A tryptophan lies in a loop of Immunity protein 53, from Micrococcales, on a surface it shares with leucines, aspartates and short stretches of helix. This protein, or possibly one domain of it, is the target, and the binder is a nanobody. All structures and binding effects here are computed rather than measured, so they may be mistaken.

Target sequence: MISADIAAEEGWDWPLSVDSVTYMCGEGNAIIVKADGELYALNGLAKGQGYADLDPIWLDDPEVDGLKVDAGSLTDYVLEQCGY

Starting nanobody: QVQLVESGGGSVQAGGSLRLSCVASGDTPLIDAVGWFRQAPGKEREGVAALIPYNGATYYADSVKGRFTVSLDNAKNTVYLQMNSLKPEDTALYYCAALYSLSTGLLFERYYRYWGQGTQVTVSA

Backbone model:
Amino acid sequence: MISADIAAEEGWDWPLSVDSVTYMCGEGNAIIVKADGELYALNGLAKGQGYADLDPIWLDDPEVDGLKVDAGSLTDYVLEQCGY
Amino acid sequence: QVQLVESGGGSVQAGGSLRLSCVASGDTPLIDAVGWFRQAPGKEREGVAALIPYNGATYYADSVKGRFTVSLDNAKNTVYLQMNSLKPEDTALYYCAALYSLSTGLLFERYYRYWGQGTQVTVSA
């Protein structure tokens, strides 16, 4: 379980519209997050394996229309948790 | 962690061509996007082209569409930027950059975590 509270403790912006997700460590360094019964790709490797686009739970950038909040810190956290 | 090294810069006359290379080493399977950026003296660094390795998708700034082509050689862990029909306004220090995460701003430098040191391109009239 990863949450916005962990992001705050670690000092990075939480990029998702849900308060928490369960992460999954996929084959080939793929990383996935589960929210509300759906499995979303958190990196391109997971997208290549057919996991869902993150867009439905990925926050819009407050400054630039069409962009999303940087998911890089969440990605780095999950990669570390998976030992990738 | 990934290390990026650019090469292939140089001087050419307007209308000429150059091919830049970006060789990646380290955690290269984790790369989700590679971008080319450039910075002319006194200007902000700007995105030029980007490529997504897992599906081969490419993106270009309007100022270079039809003239520049980004491509990938997976076997060599190398991304190329083929620059044709060069103009004096293309003169800049060109950087290769990479990120591990999904991004919707592939030509926005703020999403890129890993950067090369740059290679100079000079286009004379």
């Amino acid at each position: 379980m990863i949450s916005a509270d962990i992001a705050a403790e670690e000092g990075w912006d939480w990029p998702l519209s849900v308060d928490s997700v369960t992460y999954m460590c996929g084959e080939g360094n793929a990383i996935i997050v589960k929210a509300d019964g759906e499995l979303y790709a958190l990196n391109g490797l997971a997208k290549g394996q057919g996991y869902a686009d993150l867009d439905p739970i990925w926050l819009d950038d407050p400054e630039v229309d069409g962009l999303k909040v940087d998911a890089g810190s969440l990605t780095d956290y999950v990669l570390e948790q998976c030992g990738y | 962690q990934v290390q990026l090294v650019e090469s292939g810069g140089g001087s050419v006359q307007a209308g000429g061509s150059l091919r830049l290379s970006c060789v990646a080493s380290g955690d290269t399977p984790l790369i989700d996007a590679v971008g080319w950026f450039r910075q002319a003296p006194g200007k902000e660094r700007e995105g030029v082209a980007a490529l997504i390795p897992y599906n081969g998708a490419t993106y270009y700034a309007d100022s270079v569409k039809g003239r520049f082509t980004v491509s990938l050689d997976n076997a060599k862990n190398t991304v190329y930027l083929q620059m044709n029909s060069l103009k004096p306004e293309d003169t800049a220090l060109y950087y290769c950059a990479a990120l591990y995460s999904l991004s919707t701003g592939l030509l926005f430098e703020r999403y890129y975590r890993y950067w090369g040191q740059g290679t100079q391109v000079t286009v004379s009239a």

Numbering runs sequentially along each chain, not by an antibody scheme. Mutations are always in the binder, and each trial is compared with the baseline, the best design so far.

## Trial 1: Y111H/R113I

Y111H/R113I scores far below the baseline. In CDR3, Y111 rests against target L67 and D70 and hydrogen-bonds to the K68 backbone, while R113 forms a salt bridge with target D70. The variant cannot be placed reliably. Losing both a large ring and a positive charge may explain this.

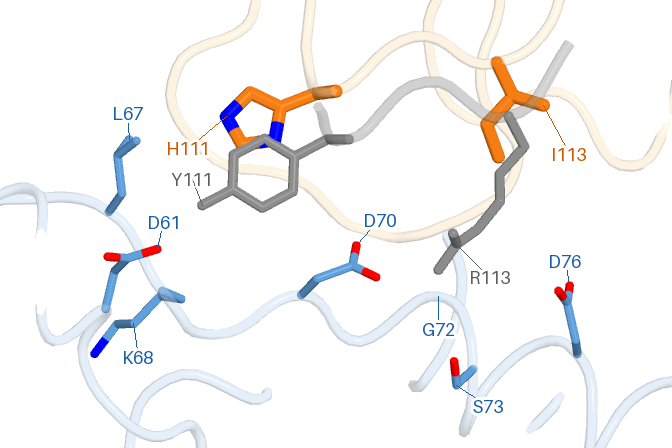
Y111H/R113I near target L67, K68 and D70, with old side chains gray, new ones orange and target residues blue. Throughout, dashed lines are the polar contacts of just the one model drawn; the text counts only contacts that most of the models share.

## Trial 2: G105E

With G105E, predicted binding is weaker. This CDR3 glycine only grazes target L67, and glutamate makes fuller contact. The cost may come from adding negative charge near an acidic loop, or from losing glycine's flexibility.

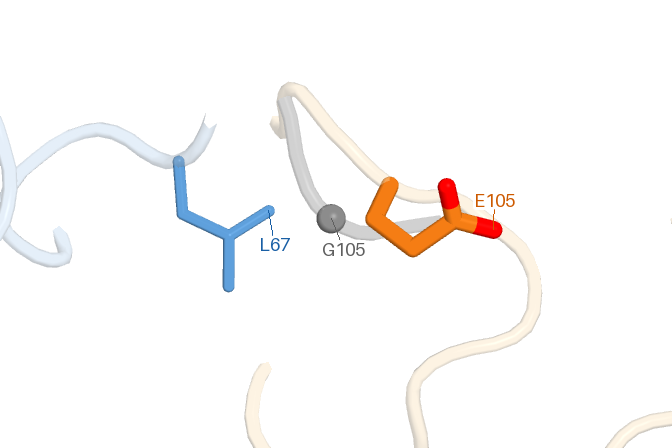
G105E beside target L67.

## Trial 3: P29L/L30I

The calculation disfavors P29L/L30I. In CDR1, P29 brushes target N29 and L45, and L30 lies against target N29 and L79. The variant's position is uncertain. Either removing proline's rigidity or branching the neighboring side chain could reshape the loop.

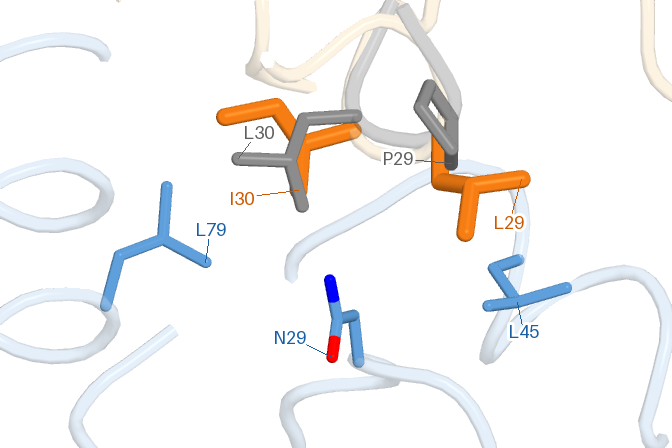
P29L/L30I near target N29, L45 and L79.

## Trial 4: S101R

S101R brings a large predicted loss. The small CDR3 serine sits against T75 in a target helix, and no dependable pose emerges with arginine. There is probably too little room for so long a side chain.

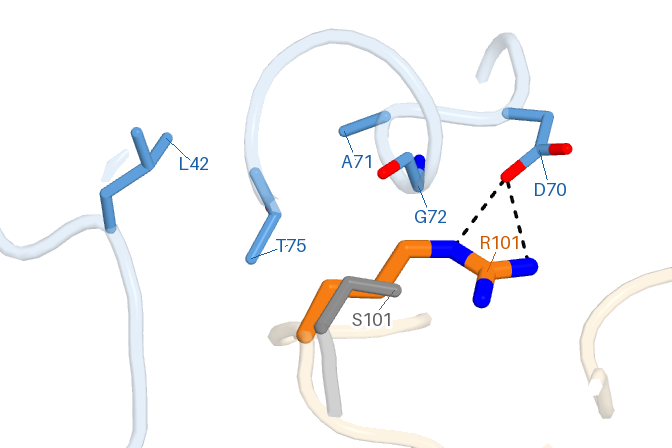
S101R near target A71, G72 and T75.

## Trial 5: L102F/F108N

L102F/F108N ranks much lower. In CDR3, L102 nestles among target L42, N43, K47, L54 and W58, while F108 covers target L67. The variant has no clear placement. A rigid ring may crowd the pocket, and polar asparagine is likely a poor partner for leucine.

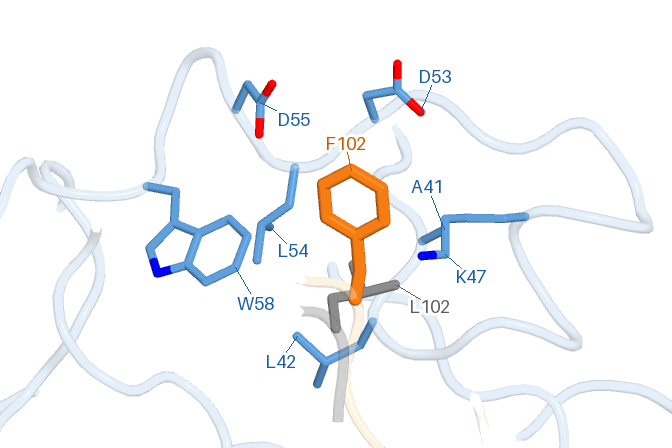
L102F among target L42, K47, L54 and W58.

## Trial 6: L30I/D32E

L30I/D32E scores below the baseline. In CDR1, I30 keeps target N29 but trades L79 for L45. E32 retains the aspartate's hydrogen bond to the target G44 backbone and also reaches N43. Binder Y111 gains a hydrogen bond to target D61, but binder Y100 loses target L79. Uncovering that leucine may outweigh the gains.

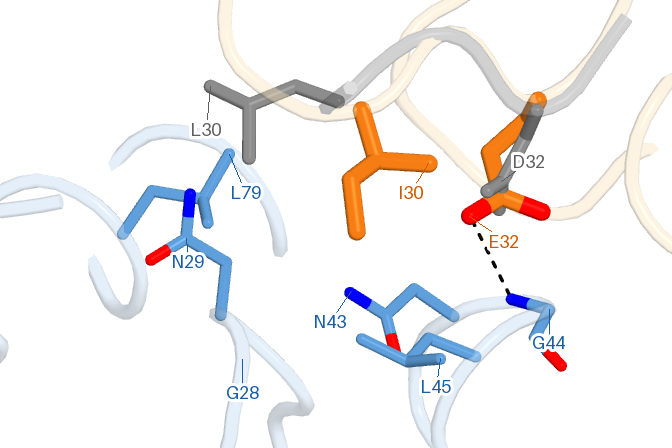
L30I/D32E near target N29, G44, L45 and L79.

## Trial 7: S101T/R113H

Predicted binding weakens with S101T/R113H. T101 adds contact with target A71 and G72 and a hydrogen bond to T75. H113, shorter than arginine and mostly neutral, only skims target D70 and G72. The lost salt bridge is a plausible cause, though threonine's own effect is unknown.

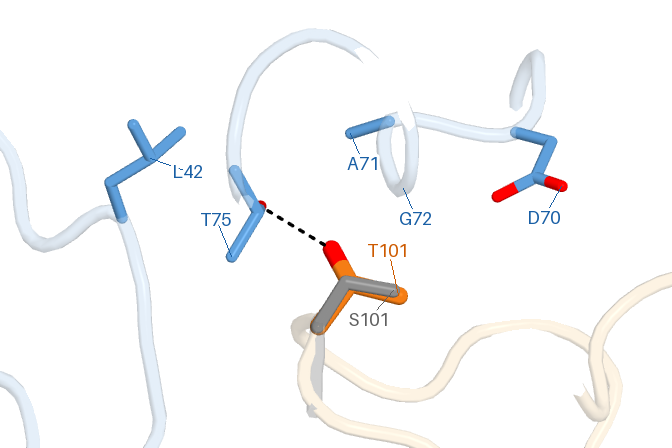
S101T beside target A71, G72 and T75.

## Trial 8: R113E

R113E is strongly disfavored. It puts a negative charge where arginine pairs with target D70, and the variant has no trustworthy pose. Repulsion from that aspartate and nearby D76 is the likely reason.

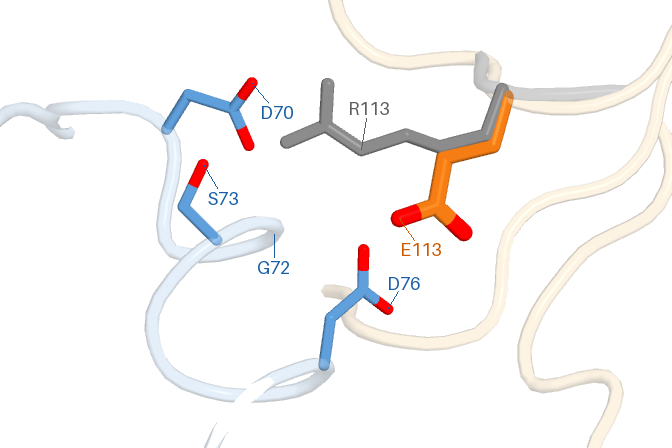
R113E, laid onto the earlier design's pose, near target D70 and D76.

## Trial 9: Y54D/Y111N

Y54D/Y111N ranks far lower. Y54 in CDR2 lies over target G44 and G48, where the absence of side chains lets a ring approach the helix. Y111 covers target L67 and D70. With both rings replaced by short polar groups, the pose is unresolved, perhaps because too much packing is lost.

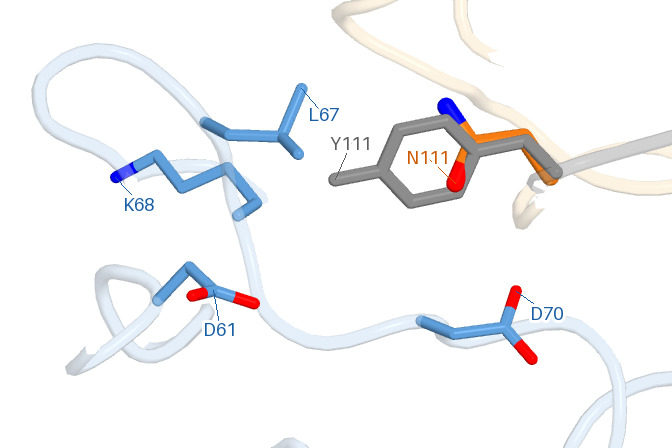
Y111N near target L67, K68 and D70.

## Trial 10: Y54F

Y54F gives a predicted loss. Without the hydroxyl, the ring leaves target G48 and keeps only faint contact with G44. The hydroxyl seems to help seat it, although no hydrogen bond to the target accounts for this.

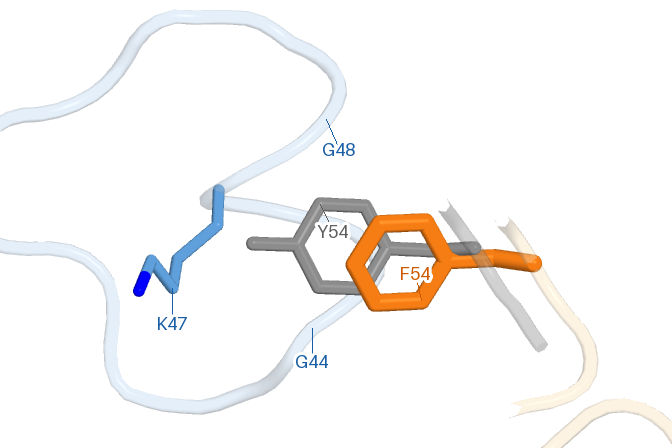
Y54F beside target G44, K47 and G48.

## Trial 11: Y100S

Y100S ranks lower. The CDR3 tyrosine leans on target L79, and the serine variant cannot be positioned with confidence. Serine is probably too small and polar to cover that leucine.

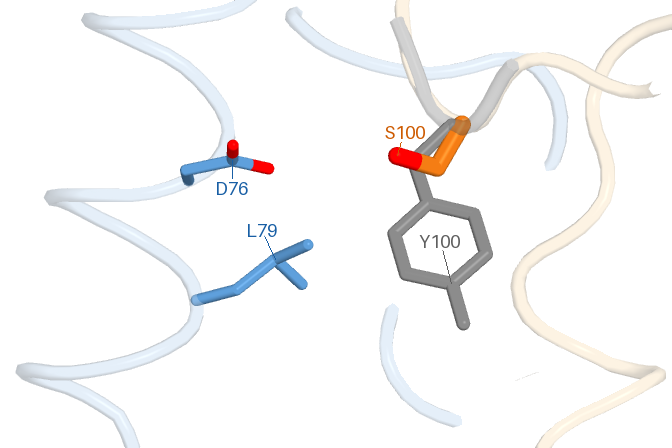
Y100S near target D76 and L79.

## Trial 12: F108W/R113G

F108W/R113G is disfavored by the calculation. It enlarges the ring facing target L67 and removes the side chain paired with target D70. The pose is uncertain. Charge loss would fit the earlier results at binder position 113, but tryptophan may contribute too.

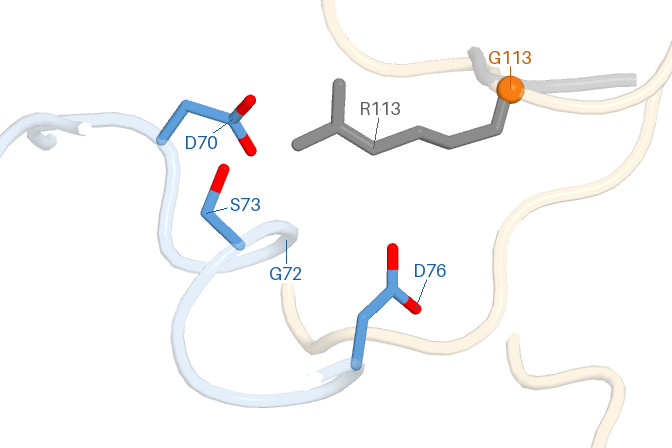
R113G near target D70, G72 and D76.

## Trial 13: D32S

With D32S, predicted binding is stronger, and the variant becomes the baseline. Serine keeps the hydrogen bond to the target G44 backbone, while binder L102 and T104 lose contact with target L54 and L67, respectively. The contacts alone do not explain the gain. A neutral hydroxyl may make the same bond more cheaply than a carboxylate, which is costly to strip of water.

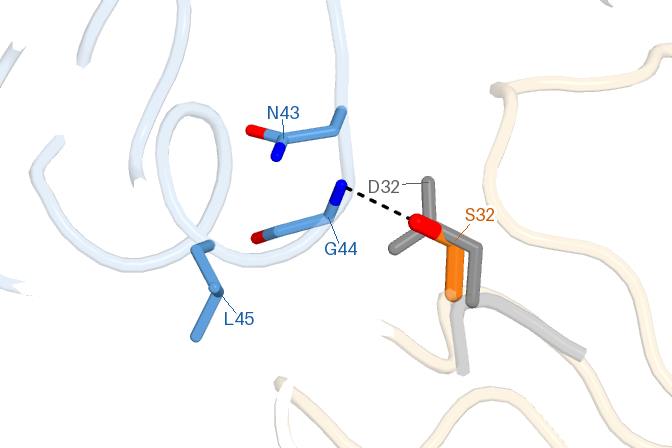
D32S beside target N43, G44 and L45.

## Trial 14: R110K/Y111R

R110K/Y111R scores above the baseline and is carried forward with D32S. In CDR3, K110 gives up the salt bridge to target D61 and just reaches D70. R111 takes over that bridge and, like tyrosine, contacts target D70 and hydrogen-bonds to the K68 backbone, though it leaves L67. Binder F108 gains target V64, and binder R113 loses its bridge to target D70, pairing with D76 in this design. Extra positive charge plausibly suits these aspartates, but neither mutation is tested alone.

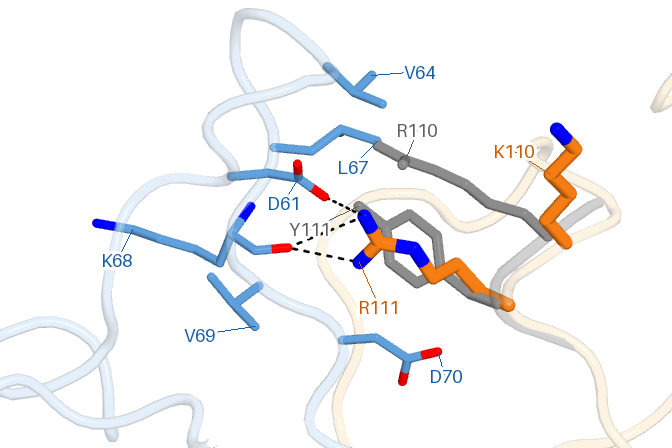
R110K/Y111R near target D61, V64, K68 and D70.

## Trial 15: L102F/G105A

L102F/G105A causes a large predicted loss. L102 fits among target L42, N43, K47 and W58, and G105 lightly touches target L67. No reliable pose remains. Both variants carrying F102 fare badly, which suggests crowding, although each includes another mutation.

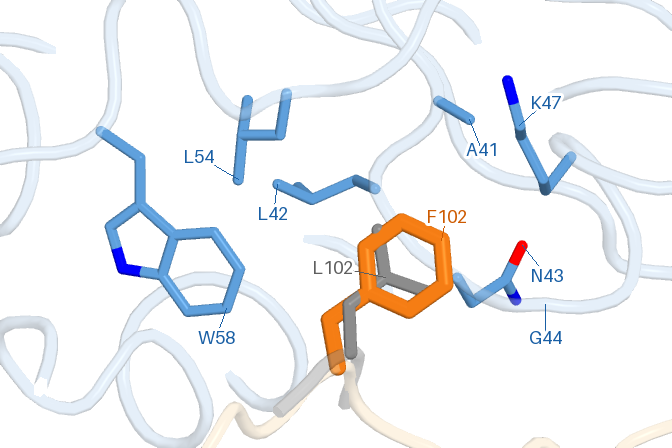
L102F among target L42, N43, K47 and W58.

## Trial 16: I31L/S103G

I31L/S103G scores well below the baseline. Neither residue at CDR1 position 31 makes lasting contact with the target, and both serine and glycine at CDR3 position 103 merely graze target W58. Binder F108 loses target V64, which hardly explains so large a drop. Altered loop shape or flexibility may be responsible.

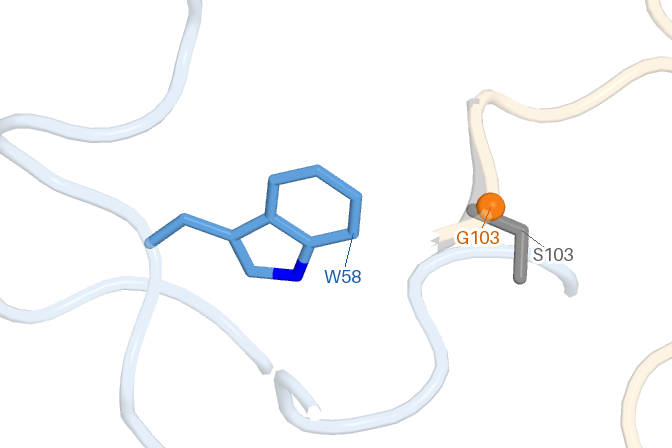
S103G beside target W58.

## Trial 17: S32D

With the reversal S32D, predicted binding is much weaker. Aspartate keeps the bond to the target G44 backbone and adds contact with N43. Binder L102 regains target L54 and binder R113 hydrogen-bonds to target S73, while binder F108 loses target V64. Added contacts do not ensure a better rank, and the result again suggests that a carboxylate is costly here.

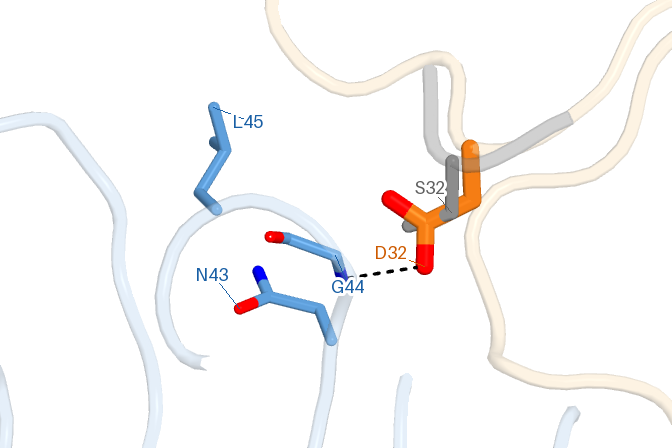
S32D beside target N43, G44 and L45.

## Trial 18: R111M/R113N

The calculation heavily disfavors R111M/R113N. M111 lies against target L67 and D70 but loses the D61 salt bridge and the K68 backbone bond. N113 loses the bridge to target D76 and only brushes D70 and G72. Binder K110 picks up target D61, apparently too little to offset removing both arginines.

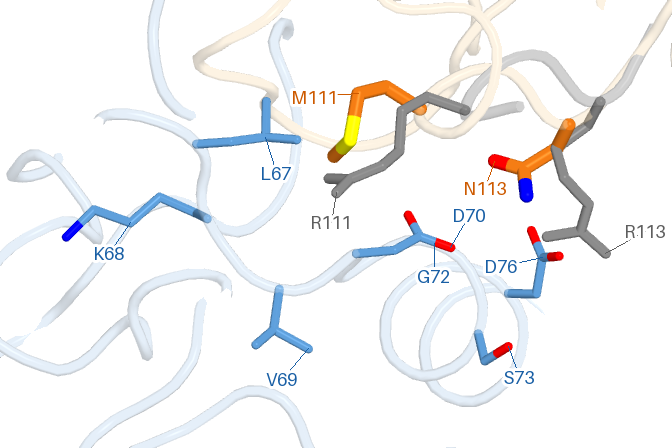
R111M/R113N near target L67, K68, D70 and D76.

## What the predictions favor

The best design carries D32S/R110K/Y111R. It ranks far above the start, and its interface is predicted with moderate confidence.

Final nanobody: QVQLVESGGGSVQAGGSLRLSCVASGDTPLISAVGWFRQAPGKEREGVAALIPYNGATYYADSVKGRFTVSLDNAKNTVYLQMNSLKPEDTALYYCAALYSLSTGLLFEKRYRYWGQGTQVTVSA

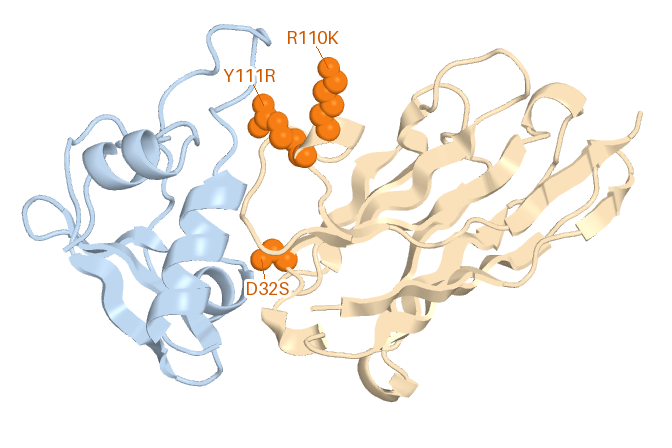
The final complex, with the target pale blue, the binder pale orange and side chains that differ from the start as orange spheres.

CDR3 carries most of the interface. The predictions favor arginines at binder positions 111 and 113, facing target D61 and D76. They also favor keeping binder L102 in the pocket by target W58, F108 over target V64 and L67, and L30 and Y100 against target L79, although only Y100 among these is changed alone. Binder T104, never varied, joins R111 in bonding to the target K68 backbone.

Along the target helices, the preferences are a small neutral serine at binder position 32, tyrosine rather than phenylalanine at 54, and a compact residue at 101. Avoid acidic side chains at binder positions 32, 105 and 113, and be wary of extra bulk at 102. Treat binder positions 31 and 103 with care too, since changing them together is strongly disfavored despite their scant contact with the target.